# Reviewing a minibinder for a Puccinia triticina PCI domain-containing protein

The target is a PCI domain-containing protein from Puccinia triticina, or possibly one domain of it.

Target sequence: LATATDIAIYTTLCGLAHFDRQQLKDRLIDNLEFRSMLDSEPQLRRILNLFRENKYRGVFEYLKASLPLYQGDLYLAEQTERLMMMIQERAIGQYFGSFSSAQLSKASEVFGWPMDELEQRLVLSICSGHLPAKLDLANAILRAHQPTPRSRLLANVTSSAKKFSMTHRPLSFVLSL

Starting minibinder: MKKEKIYKFLEDIYEDFFEKFLSELENYDGSDSSSYIYEIEDYIIILIILYKLAKKFRKEMNQ

Co-folded model of the target and the binder:
Amino acid sequence: LATATDIAIYTTLCGLAHFDRQQLKDRLIDNLEFRSMLDSEPQLRRILNLFRENKYRGVFEYLKASLPLYQGDLYLAEQTERLMMMIQERAIGQYFGSFSSAQLSKASEVFGWPMDELEQRLVLSICSGHLPAKLDLANAILRAHQPTPRSRLLANVTSSAKKFSMTHRPLSFVLSL
Amino acid sequence: MKKEKIYKFLEDIYEDFFEKFLSELENYDGSDSSSYIYEIEDYIIILIILYKLAKKFRKEMNQ
Repeated sequence: LATATDIAIYTTLCGLAHFDRQQLKDRLIDNLEFRSMLDSEPQLRRILNLFRENKYRGVFEYLKASLPLYQGDLYLAEQTERLMMMIQERAIGQYFGSFSSAQLSKASEVFGWPMDELEQRLVLSICSGHLPAKLDLANAILRAHQPTPRSRLLANVTSSAKKFSMTHRPLSFVLSL
Repeated sequence: MKKEKIYKFLEDIYEDFFEKFLSELENYDGSDSSSYIYEIEDYIIILIILYKLAKKFRKEMNQ
């Protein structure tokens, strides 16, 4: 069933974007219903396990190869780019979260990204506030750093979230119709 | 195919994110913490995806 395949794909991507290692195991990998969907999608099971093991190279190689398929989905194309950014930001945060400073050349090997792509993605994560760090390009090092609060941006997001909650009812109501 | 079980699985995932989203909104204390911004934005993107999947699946079931 084509829709079951879509559910397997996008639920996996959402999990990679937001679930911790235990949730990935309990909610997806070991969930009885989702596991049966993964049995027909062995590459999705593989990247879930790789992500839990901090083996990000294989995850991002698969996602890069699969991106054209995801961008062809009329209903989800708009969200696909954002979801990929969320996954990379989460992986970046998990990798760098235990270091006060880290060498970019090592990170380039871990993620499988060329240095210029790594730098671009780190800049995006820093500017978005996901990564509390400063980038030292002269020494090719990422240093831990506390970010400044951004009250005006927070107000815009809160307003958008209130609009969303008013227009998108709980799914149980929608599915019952 | 186990369509009722797929509905329940998708519902459980969506409701979990929706409750976490509402909890973030309720626990927002007006601070300038950027972490609230990212949690709220992330939940909205995820909820949109899951909502669209649920509507697509329902429409195919009714055809």

Every structure and binding outcome described here is a computational prediction, not a measurement.

## S35K

Replacing Ser35 in the binder's second helix with lysine is computed to be favorable. Neither side chain holds a lasting contact with the target, so the cause is unclear. Elsewhere, binder Leu25 and Tyr36 engage target Thr158, while hydrogen bonds to target His18, Ser128 and Leu177 disappear. This mutant becomes the template, the best design so far and the basis for further mutations.

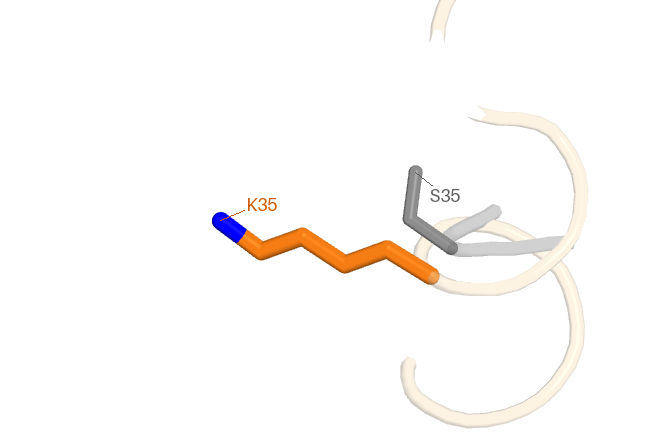
S35K, with the old side chain gray and the new one orange; target residues, blue in these close-ups, are too distant to appear. Here and below, any dashes link polar atoms that lie close in one sampled model; the text follows the consensus of the predictions, so the two can differ.

## I13Q

I13Q, in the first helix, is computed to be neutral. Isoleucine rests against target Phe19 and Arg27, whereas glutamine hydrogen-bonds to Arg27. The polar contact seems to offset the lost packing, and the template keeps Ile13.

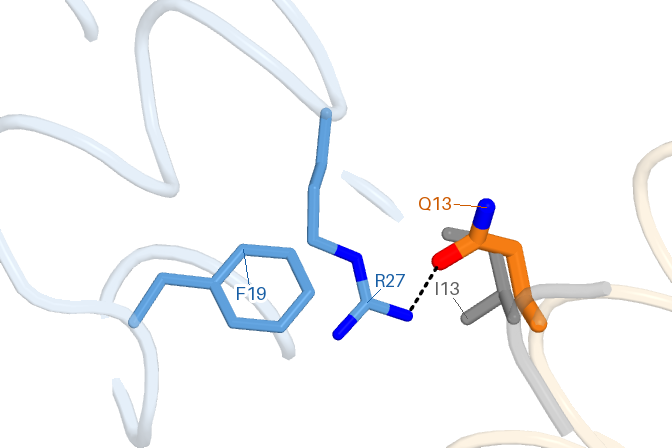
I13Q beside target Phe19 and Arg27.

## E60R

Reversing the charge near the end of the second helix with E60R is computed to be strongly unfavorable. Glutamate lies against target Thr3 and hydrogen-bonds to it. Arginine trades this for a salt bridge with target Asp6, apparently a poor exchange, and binder Lys52 also loses its hydrogen bond to target Gln79. Glu60 stays.

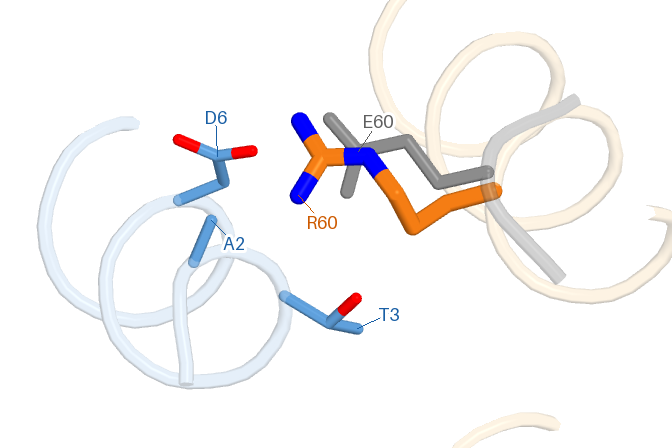
E60R with target Ala2, Thr3 and Asp6.

## E60H

Histidine at the same position, E60H, is computed to be unfavorable. It still touches target Thr3 but lacks the hydrogen bond, suggesting that filling the space is not enough. The template is unchanged.

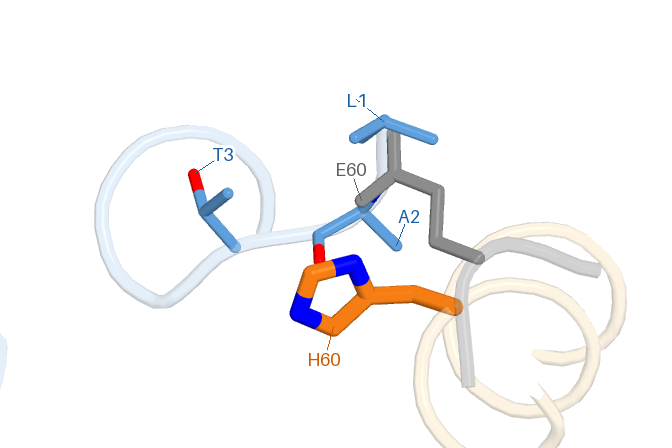
E60H with target Leu1, Ala2 and Thr3.

## E15Y

For E15Y, in the first helix, the computed effect is strongly unfavorable. Glutamate only skims target Pro170, Leu171 and Ser172, while tyrosine settles against Pro170 and hydrogen-bonds to Ser172. These added contacts do not explain the result. Binder Leu25 and Tyr36 lose their hold on target Thr158, so the ring may shift the binder. Glu15 is retained.

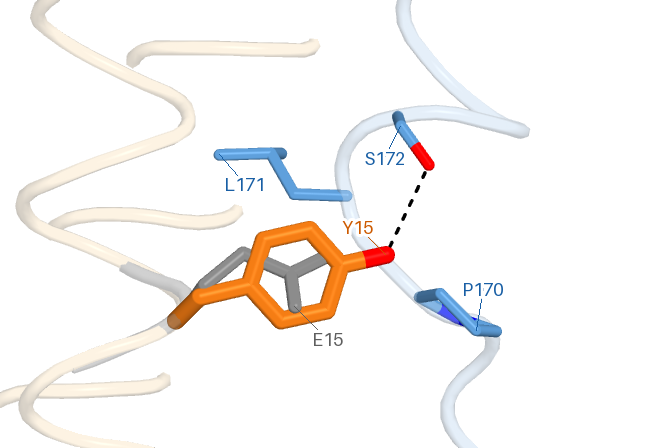
E15Y near target Pro170, Leu171 and Ser172.

## S33T

The S33T mutant is computed to be on a par with the template and is not adopted. Serine, early in the second helix, grazes target Pro149, Arg150 and Leu154. Threonine's extra methyl group allows firmer contact with Leu154, to no evident benefit.

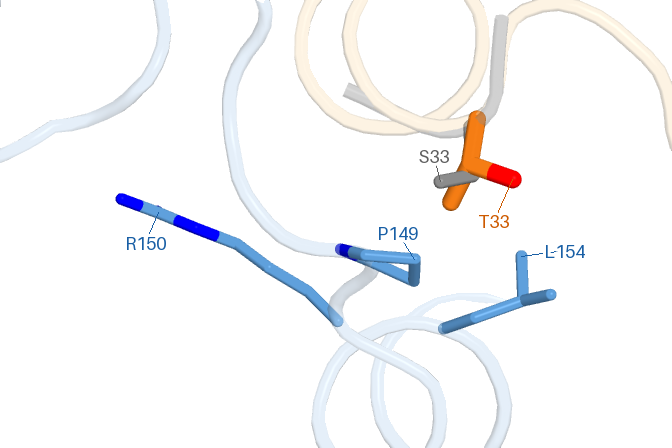
S33T near target Pro149, Arg150 and Leu154.

## E60F

E60F is computed to be strongly unfavorable and is set aside. Phenylalanine has no polar group to offer target Thr3 and merely brushes target Leu1. Like arginine and histidine, it gives up the Thr3 hydrogen bond, a plausible common cause, although all three mutants also lose the contact between binder Phe9 and target Met37.

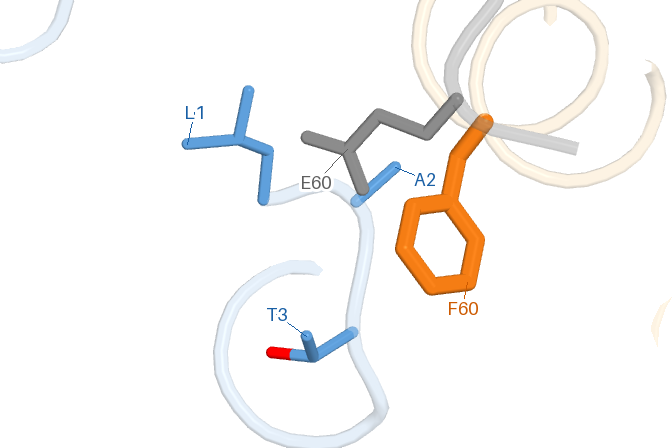
E60F with target Leu1, Ala2 and Thr3.

## Y28D

In the loop between the binder's helices, Y28D is computed to be unfavorable. Tyrosine covers target Leu154, which the short, charged aspartate hardly reaches. Binder Tyr36 and Ile37 also lose contacts with target Thr158 and Val157, respectively. This largely nonpolar patch probably needs the ring's cover, and Tyr28 remains.

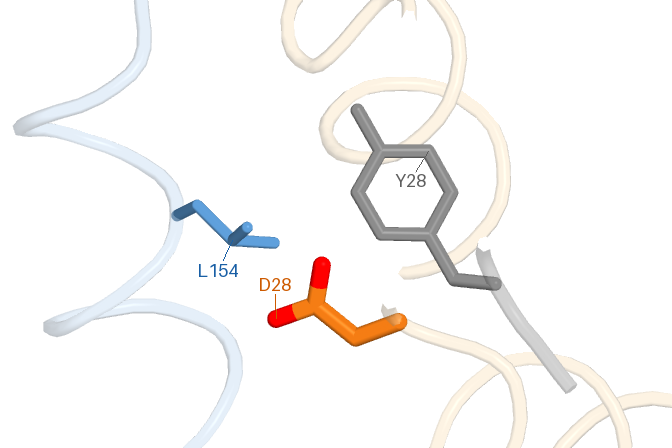
Y28D beside target Leu154.

## K52Y

K52Y, in the second helix, is computed to be strongly unfavorable. Lysine lays its chain along target Tyr75 and Leu76 and hydrogen-bonds to target Gln79. Tyrosine keeps only the Tyr75 contact, and losing the polar link to a target side chain may account for the decline. The template keeps lysine.

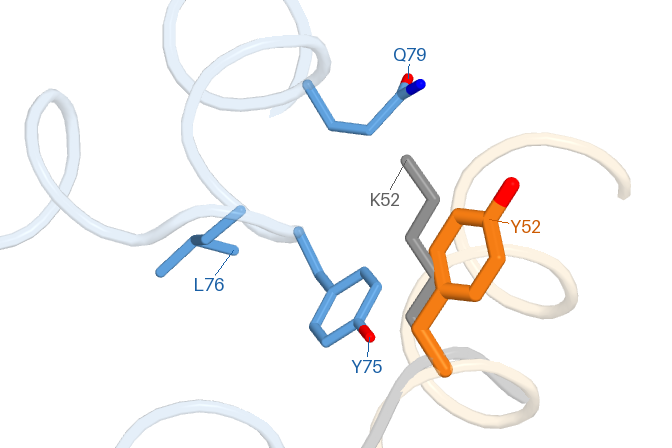
K52Y with target Tyr75, Leu76 and Gln79.

## F9L

Shrinking Phe9 of the first helix to leucine is computed to be unfavorable. The ring spans target Thr11, Asn31, Phe34 and Met37, whereas leucine reaches only Glu33 and Phe34. Hydrophobicity alone seems insufficient without the ring's breadth, and F9L is dropped.

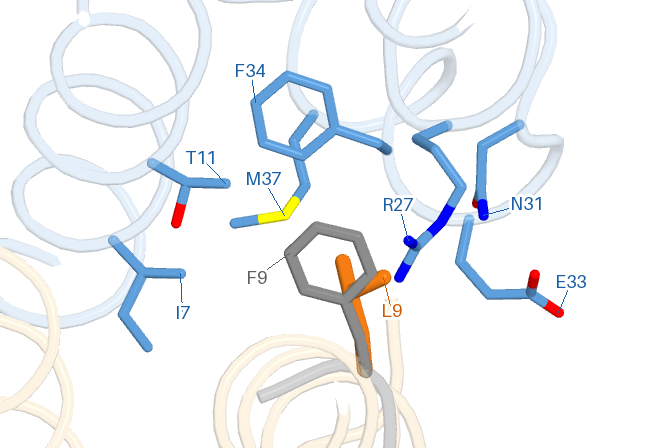
F9L among target Ile7, Thr11, Arg27, Asn31, Glu33, Phe34 and Met37.

## K52N

With K52N, the computed outcome is unfavorable. Asparagine touches target Tyr75 and hydrogen-bonds to its backbone, but gives up lysine's contacts with target Leu76 and Gln79. As with tyrosine, no polar link to a target side chain remains, and a backbone bond appears not to replace it. Lys52 stays.

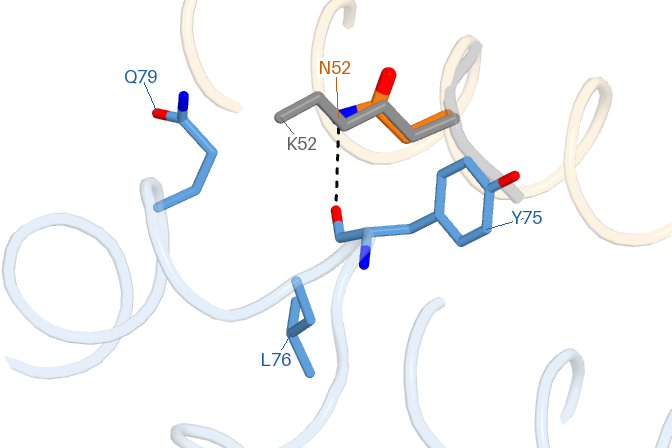
K52N with target Tyr75, Leu76 and Gln79.

## I48G

Removing a side chain from the second helix with I48G is computed to be favorable. Isoleucine sits against target Gln79 and Phe164, while glycine has only marginal contact with target Tyr75 and Phe164. Glycine usually destabilizes helices, and less packing does not itself explain a gain. The freed space may let neighbors resettle: binder Lys52 exchanges its hydrogen bond to Gln79 for a salt bridge with target Asp73. This mutant becomes the template.

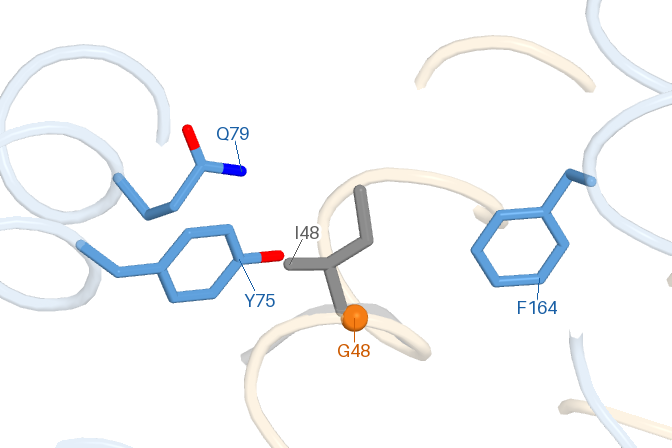
I48G with target Tyr75, Gln79 and Phe164.

## K5R

The conservative K5R mutation, in the first helix, is computed to make no real difference. Lysine leans on target Glu33, and arginine keeps the positive charge with a looser contact. The template retains Lys5.

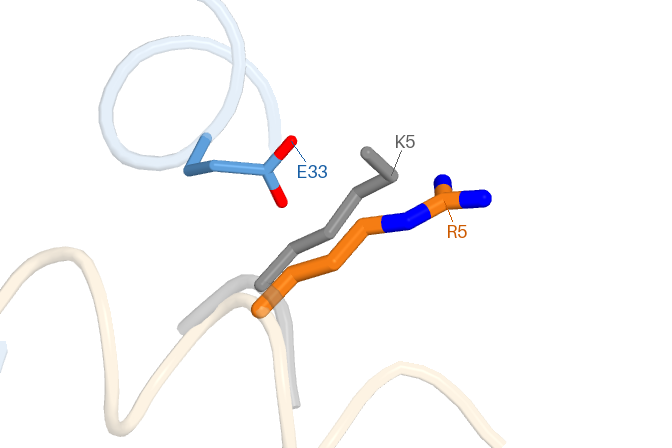
K5R beside target Glu33.

## I45L

I45L, midway along the second helix, is computed to be unfavorable. Isoleucine meets target Arg82 and Met86, and leucine extends to Gln79 and Leu83 as well. However, the salt bridge from binder Lys52 to target Asp73 is lost, which may outweigh the broader packing. Ile45 is kept.

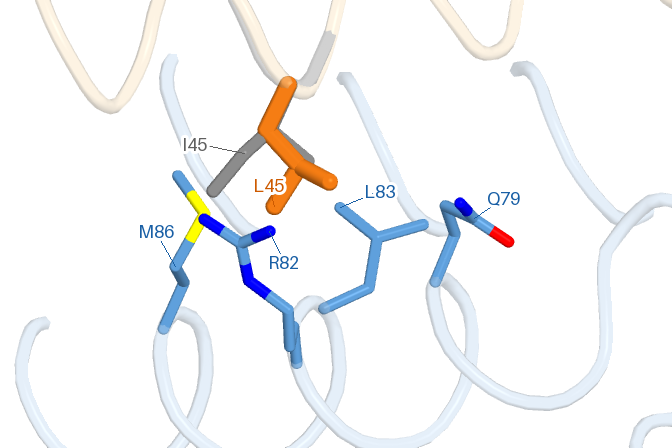
I45L with target Gln79, Arg82, Leu83 and Met86.

## F9N

A small polar residue in place of Phe9, F9N, is computed to be strongly unfavorable. Asparagine still touches target Glu33, Phe34 and Met37 but, like leucine, misses Thr11 and Asn31. Placing an amide against nonpolar side chains probably adds to the cost of losing the ring. Phe9 stays.

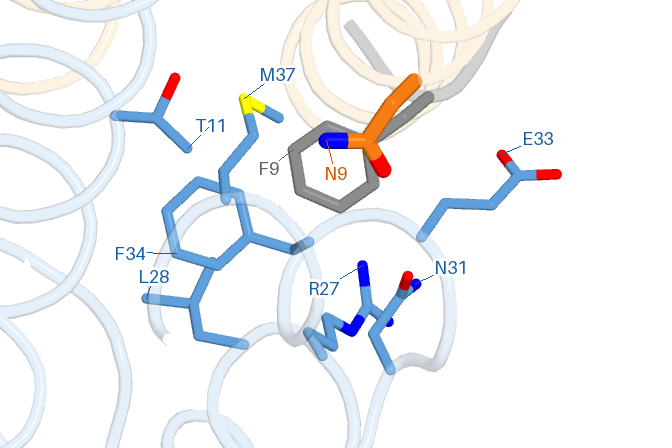
F9N among target Thr11, Arg27, Leu28, Asn31, Glu33, Phe34 and Met37.

## K2R

At the binder's N-terminus, K2R is computed to be neutral. Lysine has no persistent partner, and arginine only grazes target Ser36 and Met37. The position appears peripheral, and the template is unchanged.

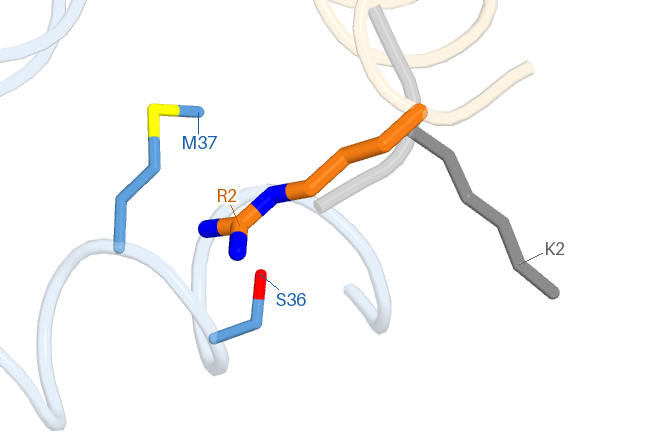
K2R near target Ser36 and Met37.

## K52H

The K52H mutant is computed to be about level with the template. Lysine, in the Gly48 background, forms a salt bridge with target Asp73 and touches target Tyr75. Histidine hydrogen-bonds to Asp73 and lies against Tyr75 and Leu76. It may be tolerated because it keeps a polar partner, though tyrosine and asparagine were tested with Ile48 present, which limits the comparison. Lys52 remains.

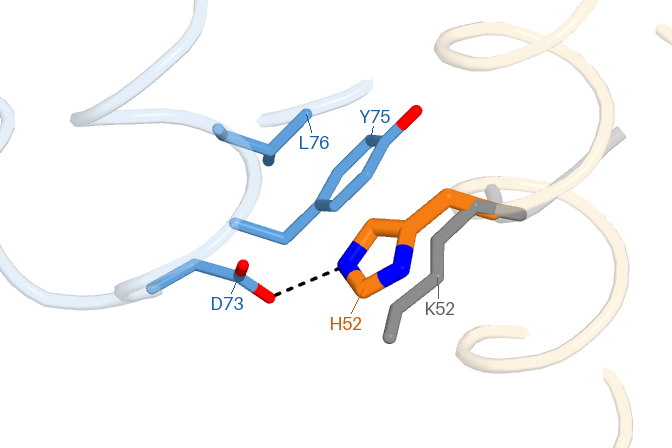
K52H with target Asp73, Tyr75 and Leu76.

## F17E

Exchanging Phe17 of the first helix for glutamate is computed to be favorable. Phenylalanine rests on target His18 and Phe19, whereas glutamate hydrogen-bonds to His18 and forms a salt bridge with target Arg27. A carboxylate seems to suit these polar, basic neighbors better than a ring does. Binder Lys56 also gains a salt bridge with target Asp6. F17E joins the template.

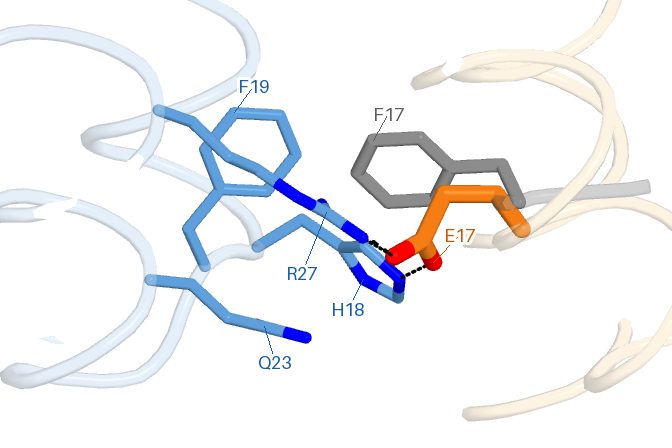
F17E with target His18, Phe19, Gln23 and Arg27.

## Y51R

Y51R, in the second helix, has a neutral computed effect. Both side chains contact target His168 and Leu171, and arginine adds a hydrogen bond to the backbone of target Arg169. Its long chain apparently stands in for the ring without improving on it, so Tyr51 is retained.

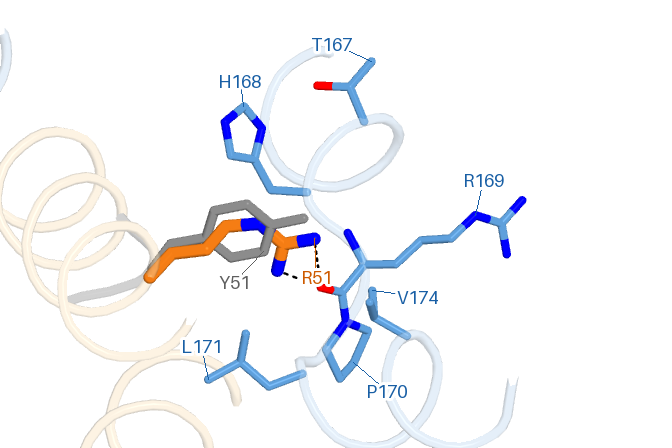
Y51R with target Thr167, His168, Arg169, Pro170, Leu171 and Val174.

## The resulting design

The best design carries S35K, I48G and F17E. It is computed to be far more favorable than the starting minibinder, and its interface is predicted with confidence.

Final sequence: MKKEKIYKFLEDIYEDEFEKFLSELENYDGSDSSKYIYEIEDYIIILGILYKLAKKFRKEMNQ

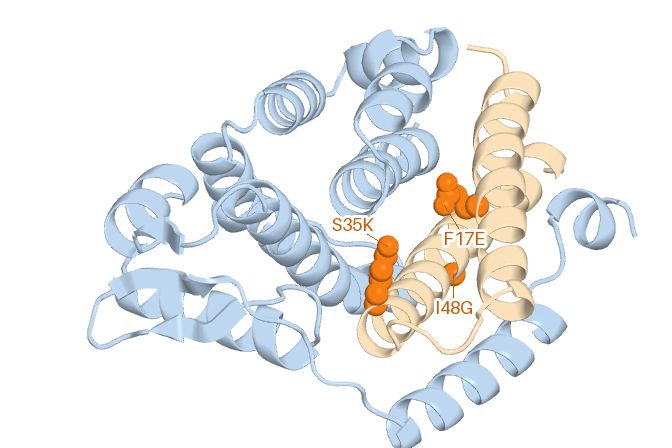
The final complex, with the target pale blue, the binder pale orange and the side chains that differ from the start as orange spheres.

## What the predictions favor for this target

The predictions favor a broad hydrophobic interface with well-placed polar contacts. Binder Phe9 fills the site around target Thr11, Asn31, Phe34 and Met37, where a large aromatic ring is preferred. Binder Tyr28 covers target Leu154, and isoleucine is preferred to leucine at binder position 45, against target Arg82 and Met86. Binder Phe21, Ile37, Ile44, Ile46, Ile49 and Leu53 supply further modelled packing, though they were not varied.

Among the polar positions, the predictions favor glutamate at binder position 17 for target His18 and Arg27, and at position 60 for target Thr3. Binder position 52 does best with a side chain that bonds to target Asp73 or Gln79: lysine or, alongside Gly48, histidine. Glycine is preferred to isoleucine at binder position 48, and lysine to serine at 35, for less certain reasons. Binder positions 2, 5, 13, 33 and 51 tolerate the alternatives tried.

The changes predicted to be worth avoiding in the binder are shrinking Phe9, putting aspartate in place of Tyr28, putting tyrosine at 15, putting tyrosine or asparagine at 52, and giving up the hydrogen bond from Glu60. Extra local contacts are not reliably an advantage: E15Y and I45L both add them, yet lose contacts elsewhere and are computed to be unfavorable.